Student: The target is a phosphoesterase from Clostridiaceae, or one domain of it: MKIGIISDTHGDLQGAKLALTKMGHIDLLIHLGDHYEDGIALKEHSDVNILMIRGNCDRGSVGEDELVLDLEGTRIFLVHGHQYEVKTGLNRLFYRALELGCKVALYGHTHIPVNIKKPELLILNPGSVTLPRGGSKASFGLIEIRDGEIRSEIAAL

The starting design is a 64-residue minibinder: NEEEELEERVERFARYVRLLVKNPDIALRREVRIRGRSFRLTYRRGVIEVIAENGRILRRIFLR

Here is the predicted structure of the unmutated complex.
């Protein structure tokens, strides 16, 4: 299974569409928030399965602000990251993901891509397709799960 | 009250599943905290379960 990950699109539907095109074939797109509505808009313009969560800038009663997703026996923690203070460190995120029995933690919020591969947990931030920070380029994430093996990468737009 | 807050969270989770979950092999879990108590909302193969902190199933919701 191939999974595309984007986050922090902030109303840039064109940038989100470009990222989706550059991903090539994927089975699932995950949008990690800011803005949840960008994921809804993408869903109206694509046949790809899209799941999204709310970020810190998202309001309303629709959608969840964190989830555990089970795909092919692999548990994946989805969160925007502001809830776990990811701008100051990843310890809270790491321990929460382990508490939930996850092998992968996906987060956003910082607009800075991260791809940390540890035996206990893969931690990935796709960065921002629109507003990269910290000298990074606009980016998205890719994860492939095959026979219990997990591969991950960050790609520039 | 707690019952109203839990029902709101259950309805939110159900709407999320109905709107976004198309693949029958996707399972979801959401842990929520309401007035100091933890609840787990799960979805698998058309069924939502609301689970209390002690593991007791409080409710099952069958989606169409």
């Amino acid at each position: 299974m191939k999974i595309g990950i984007i986050s922090d699109t902030h109303g840039d539907l064109q940038g989100a569409k470009l990222a989706l095109t550059k991903m090539g074939h994927i089975d699932l797109l995950i949008h990690l928030g800011d803005h949840y509505e960008d994921g809804i808009a993408l869903k109206e313009h694509s046949d790809v399965n899209i799941l999204m969560i709310r970020g810190n800038c998202d309001r309303g009663s629709v959608g969840e602000d964190e989830l555990v997703l089970d795909l092919e026996g692999t548990r994946i923690f989805l969160v925007h990251g502001h809830q776990y203070e990811v701008k100051t460190g990843l310890n809270r995120l790491f321990y929460r993901a382990l508490e939930l029995g996850c092998k992968v933690a996906l987060y956003g919020h910082t607009h800075i891509p991260v791809n940390i591969k540890k035996p206990e947990l893969l931690i990935l931030n796709p960065g921002s397709v629109t507003l990269p920070r910290g000298g990074s380029k606009a980016s998205f994430g890719l994860i492939e799960i095959r026979d219990g093996e997990i591969r991950s990468e960050i790609a520039a737009l | 009250n707690e019952e109203e807050e839990l029902e709101e969270r259950v309805e939110r989770f159900a709407r999320y599943v109905r709107l976004l979950v198309k693949n029958p092999d996707i399972a979801l879990r959401r842990e929520v905290r309401i007035r100091g108590r933890s609840f787990r909302l799960t979805y698998r193969r058309g069924v939502i379960e609301v689970i209390a902190e002690n593991g007791r199933i409080l409710r099952r919701i069958f989606l169409r």

How does it sit?

Tutor: All the structures and outcomes here are computed predictions, not measurements. On the binder's first helix, R9, R12 and F13 gather around target E64, while Y16 and L20 reach target M52. Its first strand pairs with target V68 and D70 through backbone hydrogen bonds. There, binder L28 rests against target L69, and R30 forms salt bridges with target E64 and D65.

Student: What does R to M at position 12 do?

Tutor: Predicted affinity decreases. Methionine avoids the like charge of target R54 but hardly reaches target E64, suggesting that arginine's contact outweighs the repulsion.

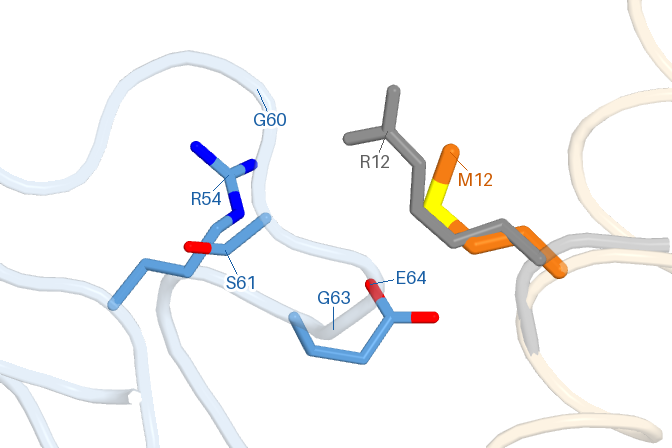
R to M at position 12 near target R54 and E64, with the old side chain gray, the new orange and target residues blue. Only one of the repeated predictions is pictured each time, with dashes for its possible hydrogen bonds; the text counts only contacts that most of the models share.

Student: And L to E at position 19?

Tutor: That candidate comes out ahead in the prediction and becomes the parent, the base for further substitutions. The helix's leucine grazes target I40 and K43; glutamate grazes only the lysine. Opposite charges may help, though no salt bridge appears.

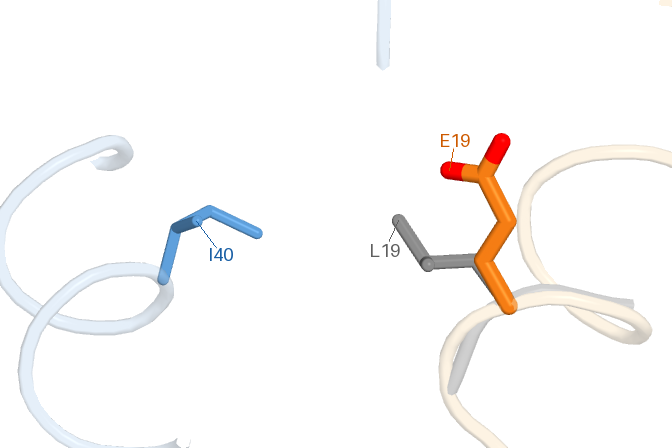
L to E at position 19, beside target I40.

Student: What about R to F at position 15?

Tutor: It underperforms in silico. Phenylalanine sits more closely against target V62, but binder R12 loses its contacts with target S61 and G63, possibly the greater cost.

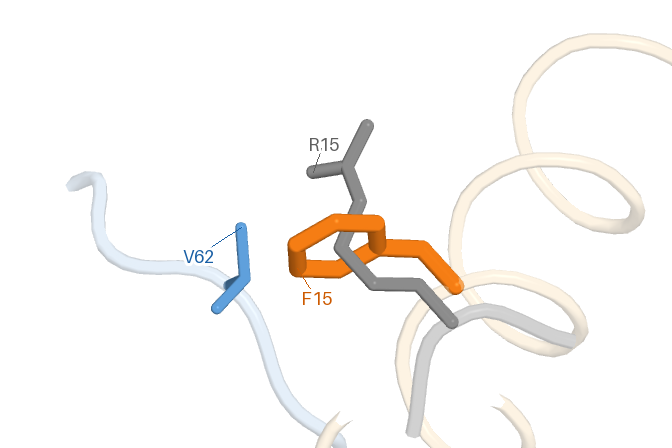
R to F at position 15, beside target V62.

Student: How does R to K at position 12 fare?

Tutor: The calculation disfavors it. Lysine hydrogen-bonds to the target backbone at G63 instead of S61 and lets go of target E64, as does the backbone of binder F13. Positive charge alone seems insufficient here.

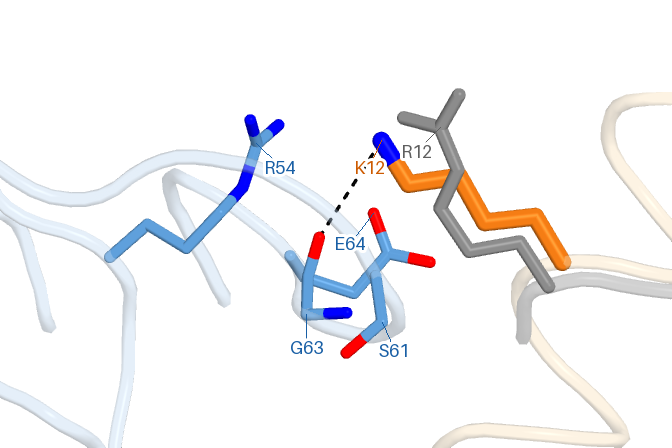
R to K at position 12, near target S61, G63 and E64.

Student: And L to N at position 20?

Tutor: A predicted gain makes this the parent. Leucine lies against target K43 and M52, whereas asparagine hydrogen-bonds to that lysine, and binder Y16 now meets target Y36. A small polar group appears to suit this part of the helix.

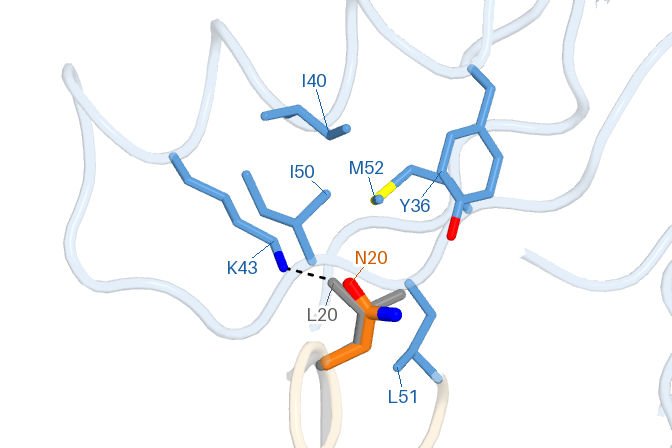
L to N at position 20, near target Y36, K43 and M52.

Student: Suppose we combine R to E at position 15, Y to E at position 16 and V to Q at position 47?

Tutor: The predicted loss is large. The binder shifts, and its R9 and F13 lose their bonds to target E64. Tyrosine's contacts with target Y36, M52, G63, E64 and L67 give way to glutamate touching target L51. Positions 15 and 47 have little or no contact, so I suspect the missing ring, though its effect isn't isolated.

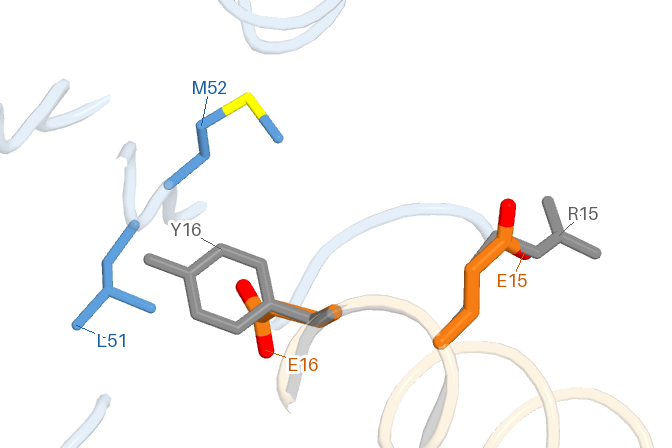
Y to E at position 16 and R to E at position 15 near target L51 and M52, with the old binder overlaid on the new pose.

Student: What about R to E at position 15, Y to A at position 16 and R to Y at position 30?

Tutor: It comes out far behind in the prediction, with no reliable placement on the target. Removing both the Y16 ring and the charge that pairs with target E64, D65 and E66 plausibly takes away two anchors.

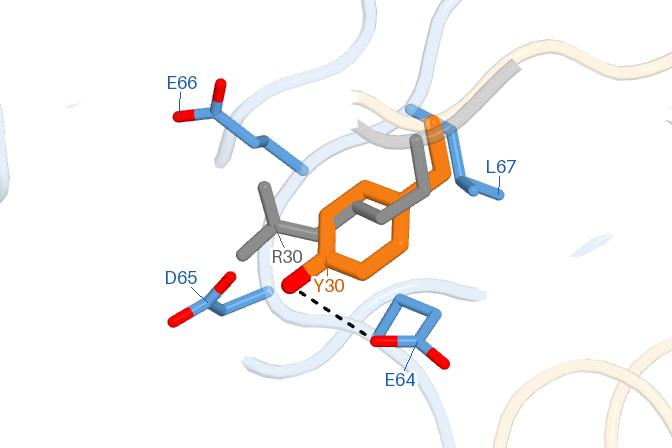
R to Y at position 30, with target E64, D65 and E66.

Student: And R to E at position 15 alone?

Tutor: Predicted affinity is about unchanged, so the parent stays. Only glancing contacts with target S61 and V62 disappear. That points to the other substitutions in those two combinations.

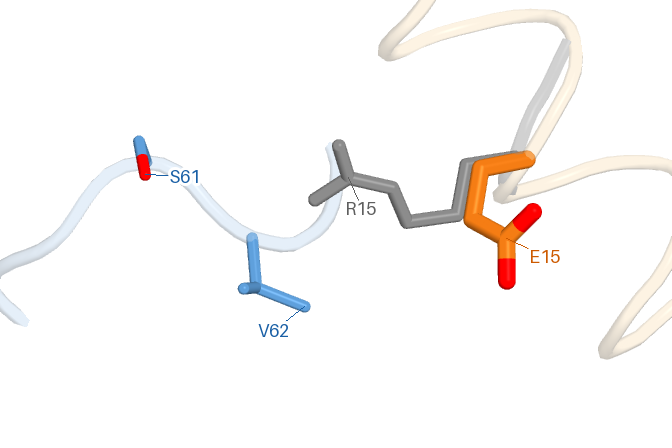
R to E at position 15, near target S61 and V62.

Student: What does A to I at position 27 do?

Tutor: The calculation rates it about even. The strand keeps its backbone bond to target D70, and isoleucine's added contact with that residue brings no evident benefit.

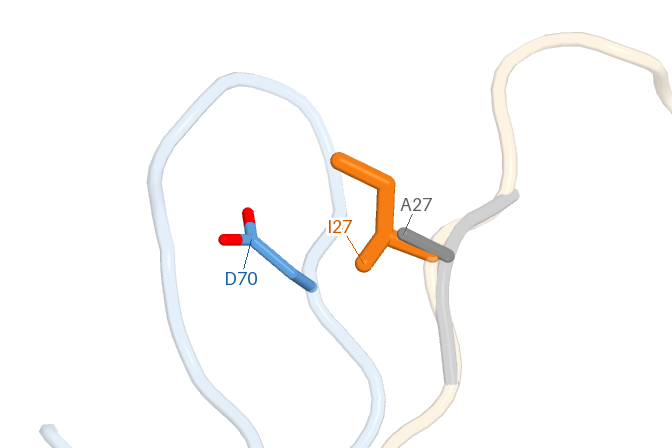
A to I at position 27, beside target D70.

Student: And K to R at position 22?

Tutor: It roughly ties in silico. This loop residue trades side-by-side contact with target N49 for a backbone hydrogen bond, while keeping its charge.

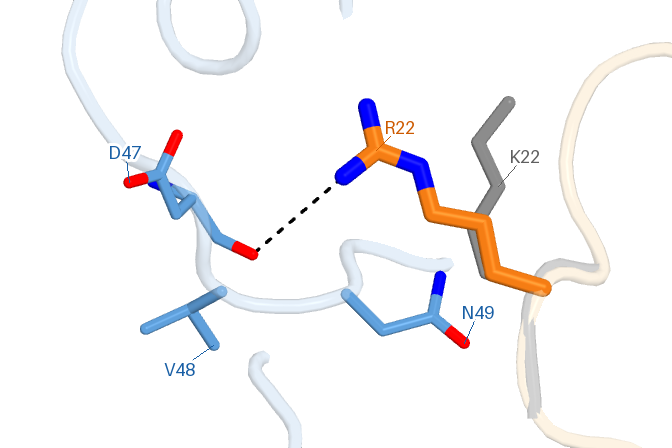
K to R at position 22, near target D47, V48 and N49.

Student: How about E to R at position 8?

Tutor: The prediction hardly moves, and the parent stays. Neither side chain makes lasting contact with the target, which probably explains the tolerance.

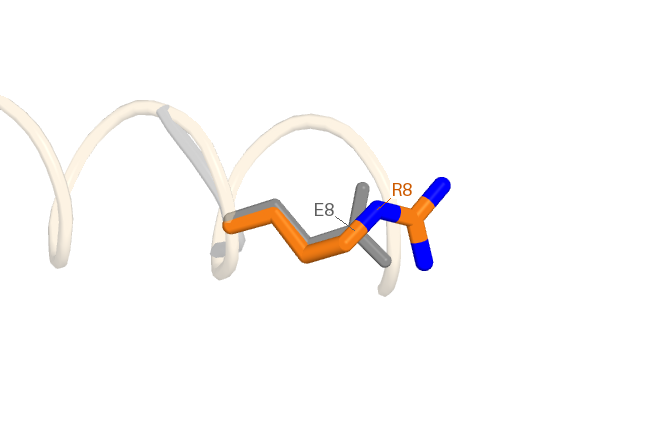
E to R at position 8, with no target residue close enough to draw.

Student: Take N to S at position 23, D to R at position 25 and R to E at position 29 together.

Tutor: Predicted affinity increases, and all three enter the parent. On the strand, E29 replaces a like-charge encounter with target R75 by a salt bridge, keeping the backbone bond to target V68. In the loop, R25 reaches target M1 and pairs with target E72, while position 23 still only skims target N49. Binder E31 also regains a salt bridge with target R96. Charge matching is the likely reason, but no single substitution can take the credit.

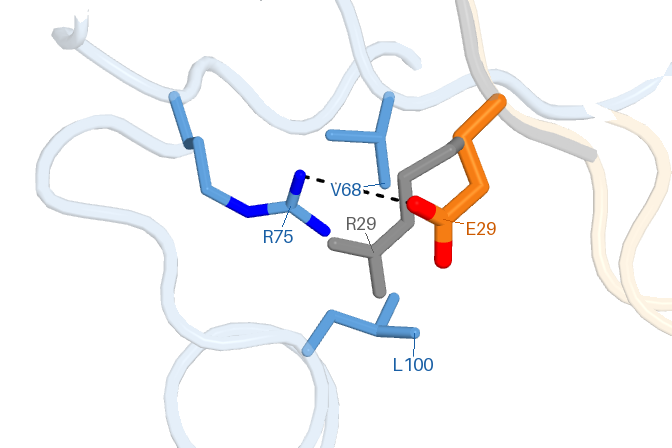
R to E at position 29, near target V68, R75 and L100.

Student: What about N to Y at position 20?

Tutor: That is a predicted loss. Tyrosine touches target Y36, K43 and M52 and hydrogen-bonds to the first, but asparagine's bonds to target K43 and N49 go. Binder Y16 also loses contact with target Y36, so the rings may compete for room.

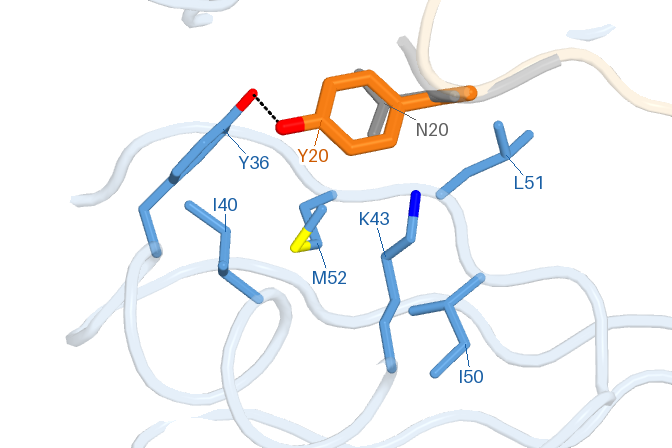
N to Y at position 20, near target Y36, K43 and M52.

Student: And R to Q at position 12, F to M at position 13 and E to W at position 19?

Tutor: This candidate is strongly disfavored by the calculation. Position 12 loses target S61, and position 13 loses its backbone bond to target E64, although tryptophan adds contact with target I40. A looser hold on the target's S61 to E64 loop may be responsible, but the effects can't be separated.

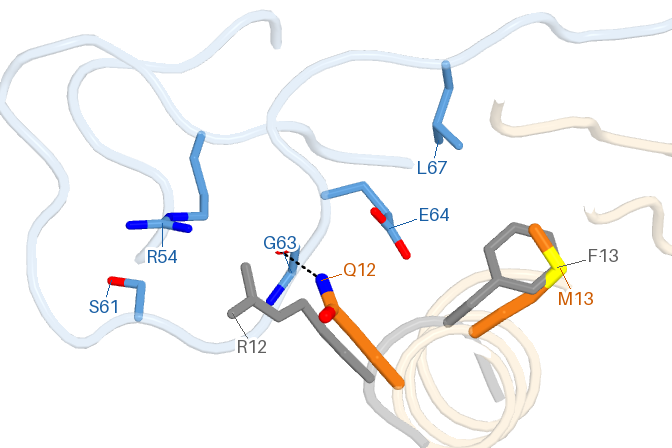
R to Q at position 12 and F to M at position 13, near target S61, G63 and E64.

Student: What happens with R to V at position 9, R to N at position 15 and I to V at position 26?

Tutor: It comes out about level in the prediction and isn't kept. Position 9 loses its salt bridge to target E64, but binder R12 forms one, perhaps compensating. Position 15 leaves target V62, and position 26 makes only light contact either way.

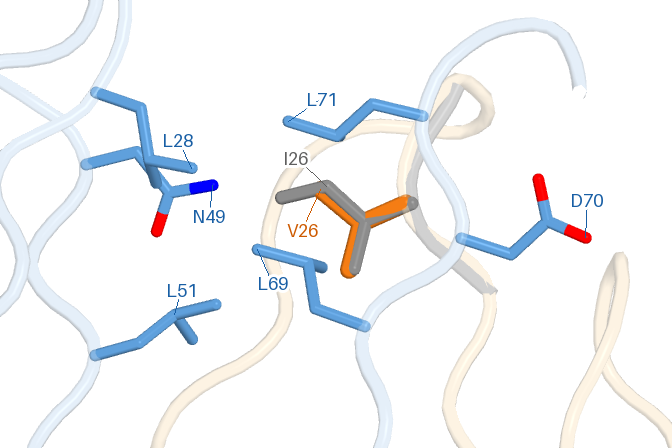
I to V at position 26, near target L51, L69 and L71.

Student: And L to N at position 28?

Tutor: Predicted affinity decreases sharply. The binder's leucine nestles against target L69, whereas asparagine only brushes target L67, V68 and L69. A polar amide is probably a poor match for this hydrophobic strip.

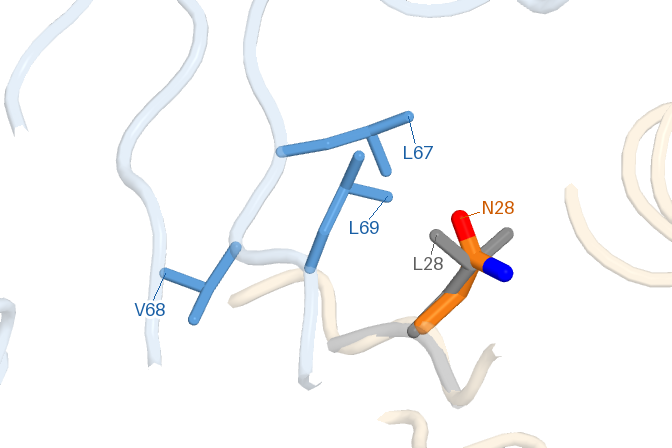
L to N at position 28, beside target L67, V68 and L69.

Student: How about R to A at position 15, E to L at position 19 and K to R at position 22?

Tutor: There is no clear predicted gain or loss, so the parent stays. Alanine gives up target V62, and R22 still touches target N49 without the hydrogen bond. Leucine keeps the backbone bond to target K43, so glutamate seems dispensable in this setting.

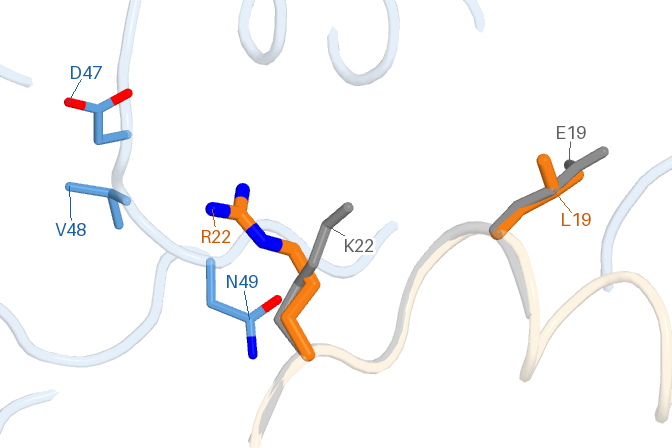
K to R at position 22 and E to L at position 19, with target D47, V48 and N49.

Student: Which design is best overall?

Tutor: The parent carrying E19, N20, S23, R25 and E29, which comes out far ahead of the start in the prediction, with a confidently modeled interface: NEEEELEERVERFARYVRENVKSPRIALEREVRIRGRSFRLTYRRGVIEVIAENGRILRRIFLR

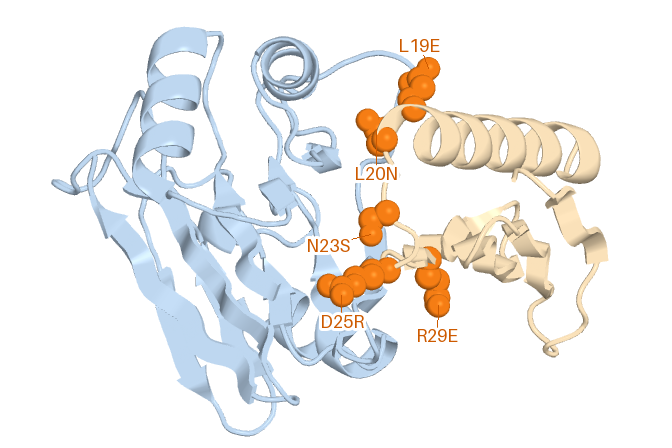
The final complex, with the target pale blue, the binder pale orange and side chains that differ from the start as orange spheres.

Student: So what does this target want from a binder?

Tutor: The predictions favor a strand paired with target V68 and D70, carrying a hydrophobic L28 against target L69. On the helix, they favor arginine at 12 along the target's S61 to E64 loop and a small polar asparagine at 20 beside target K43.

Combined substitutions suggest, less directly, keeping aromatic Y16 and matching charges: R30 with the target's acidic E64 to E66, R25 with target E72, and E29 with target R75. Positions 8, 22 and 27 tolerate the changes tried.

The predictions disfavor asparagine at 28, methionine or lysine at 12, and the aromatic rings tried at 15 and 20, which add contacts of their own while their neighbors lose some.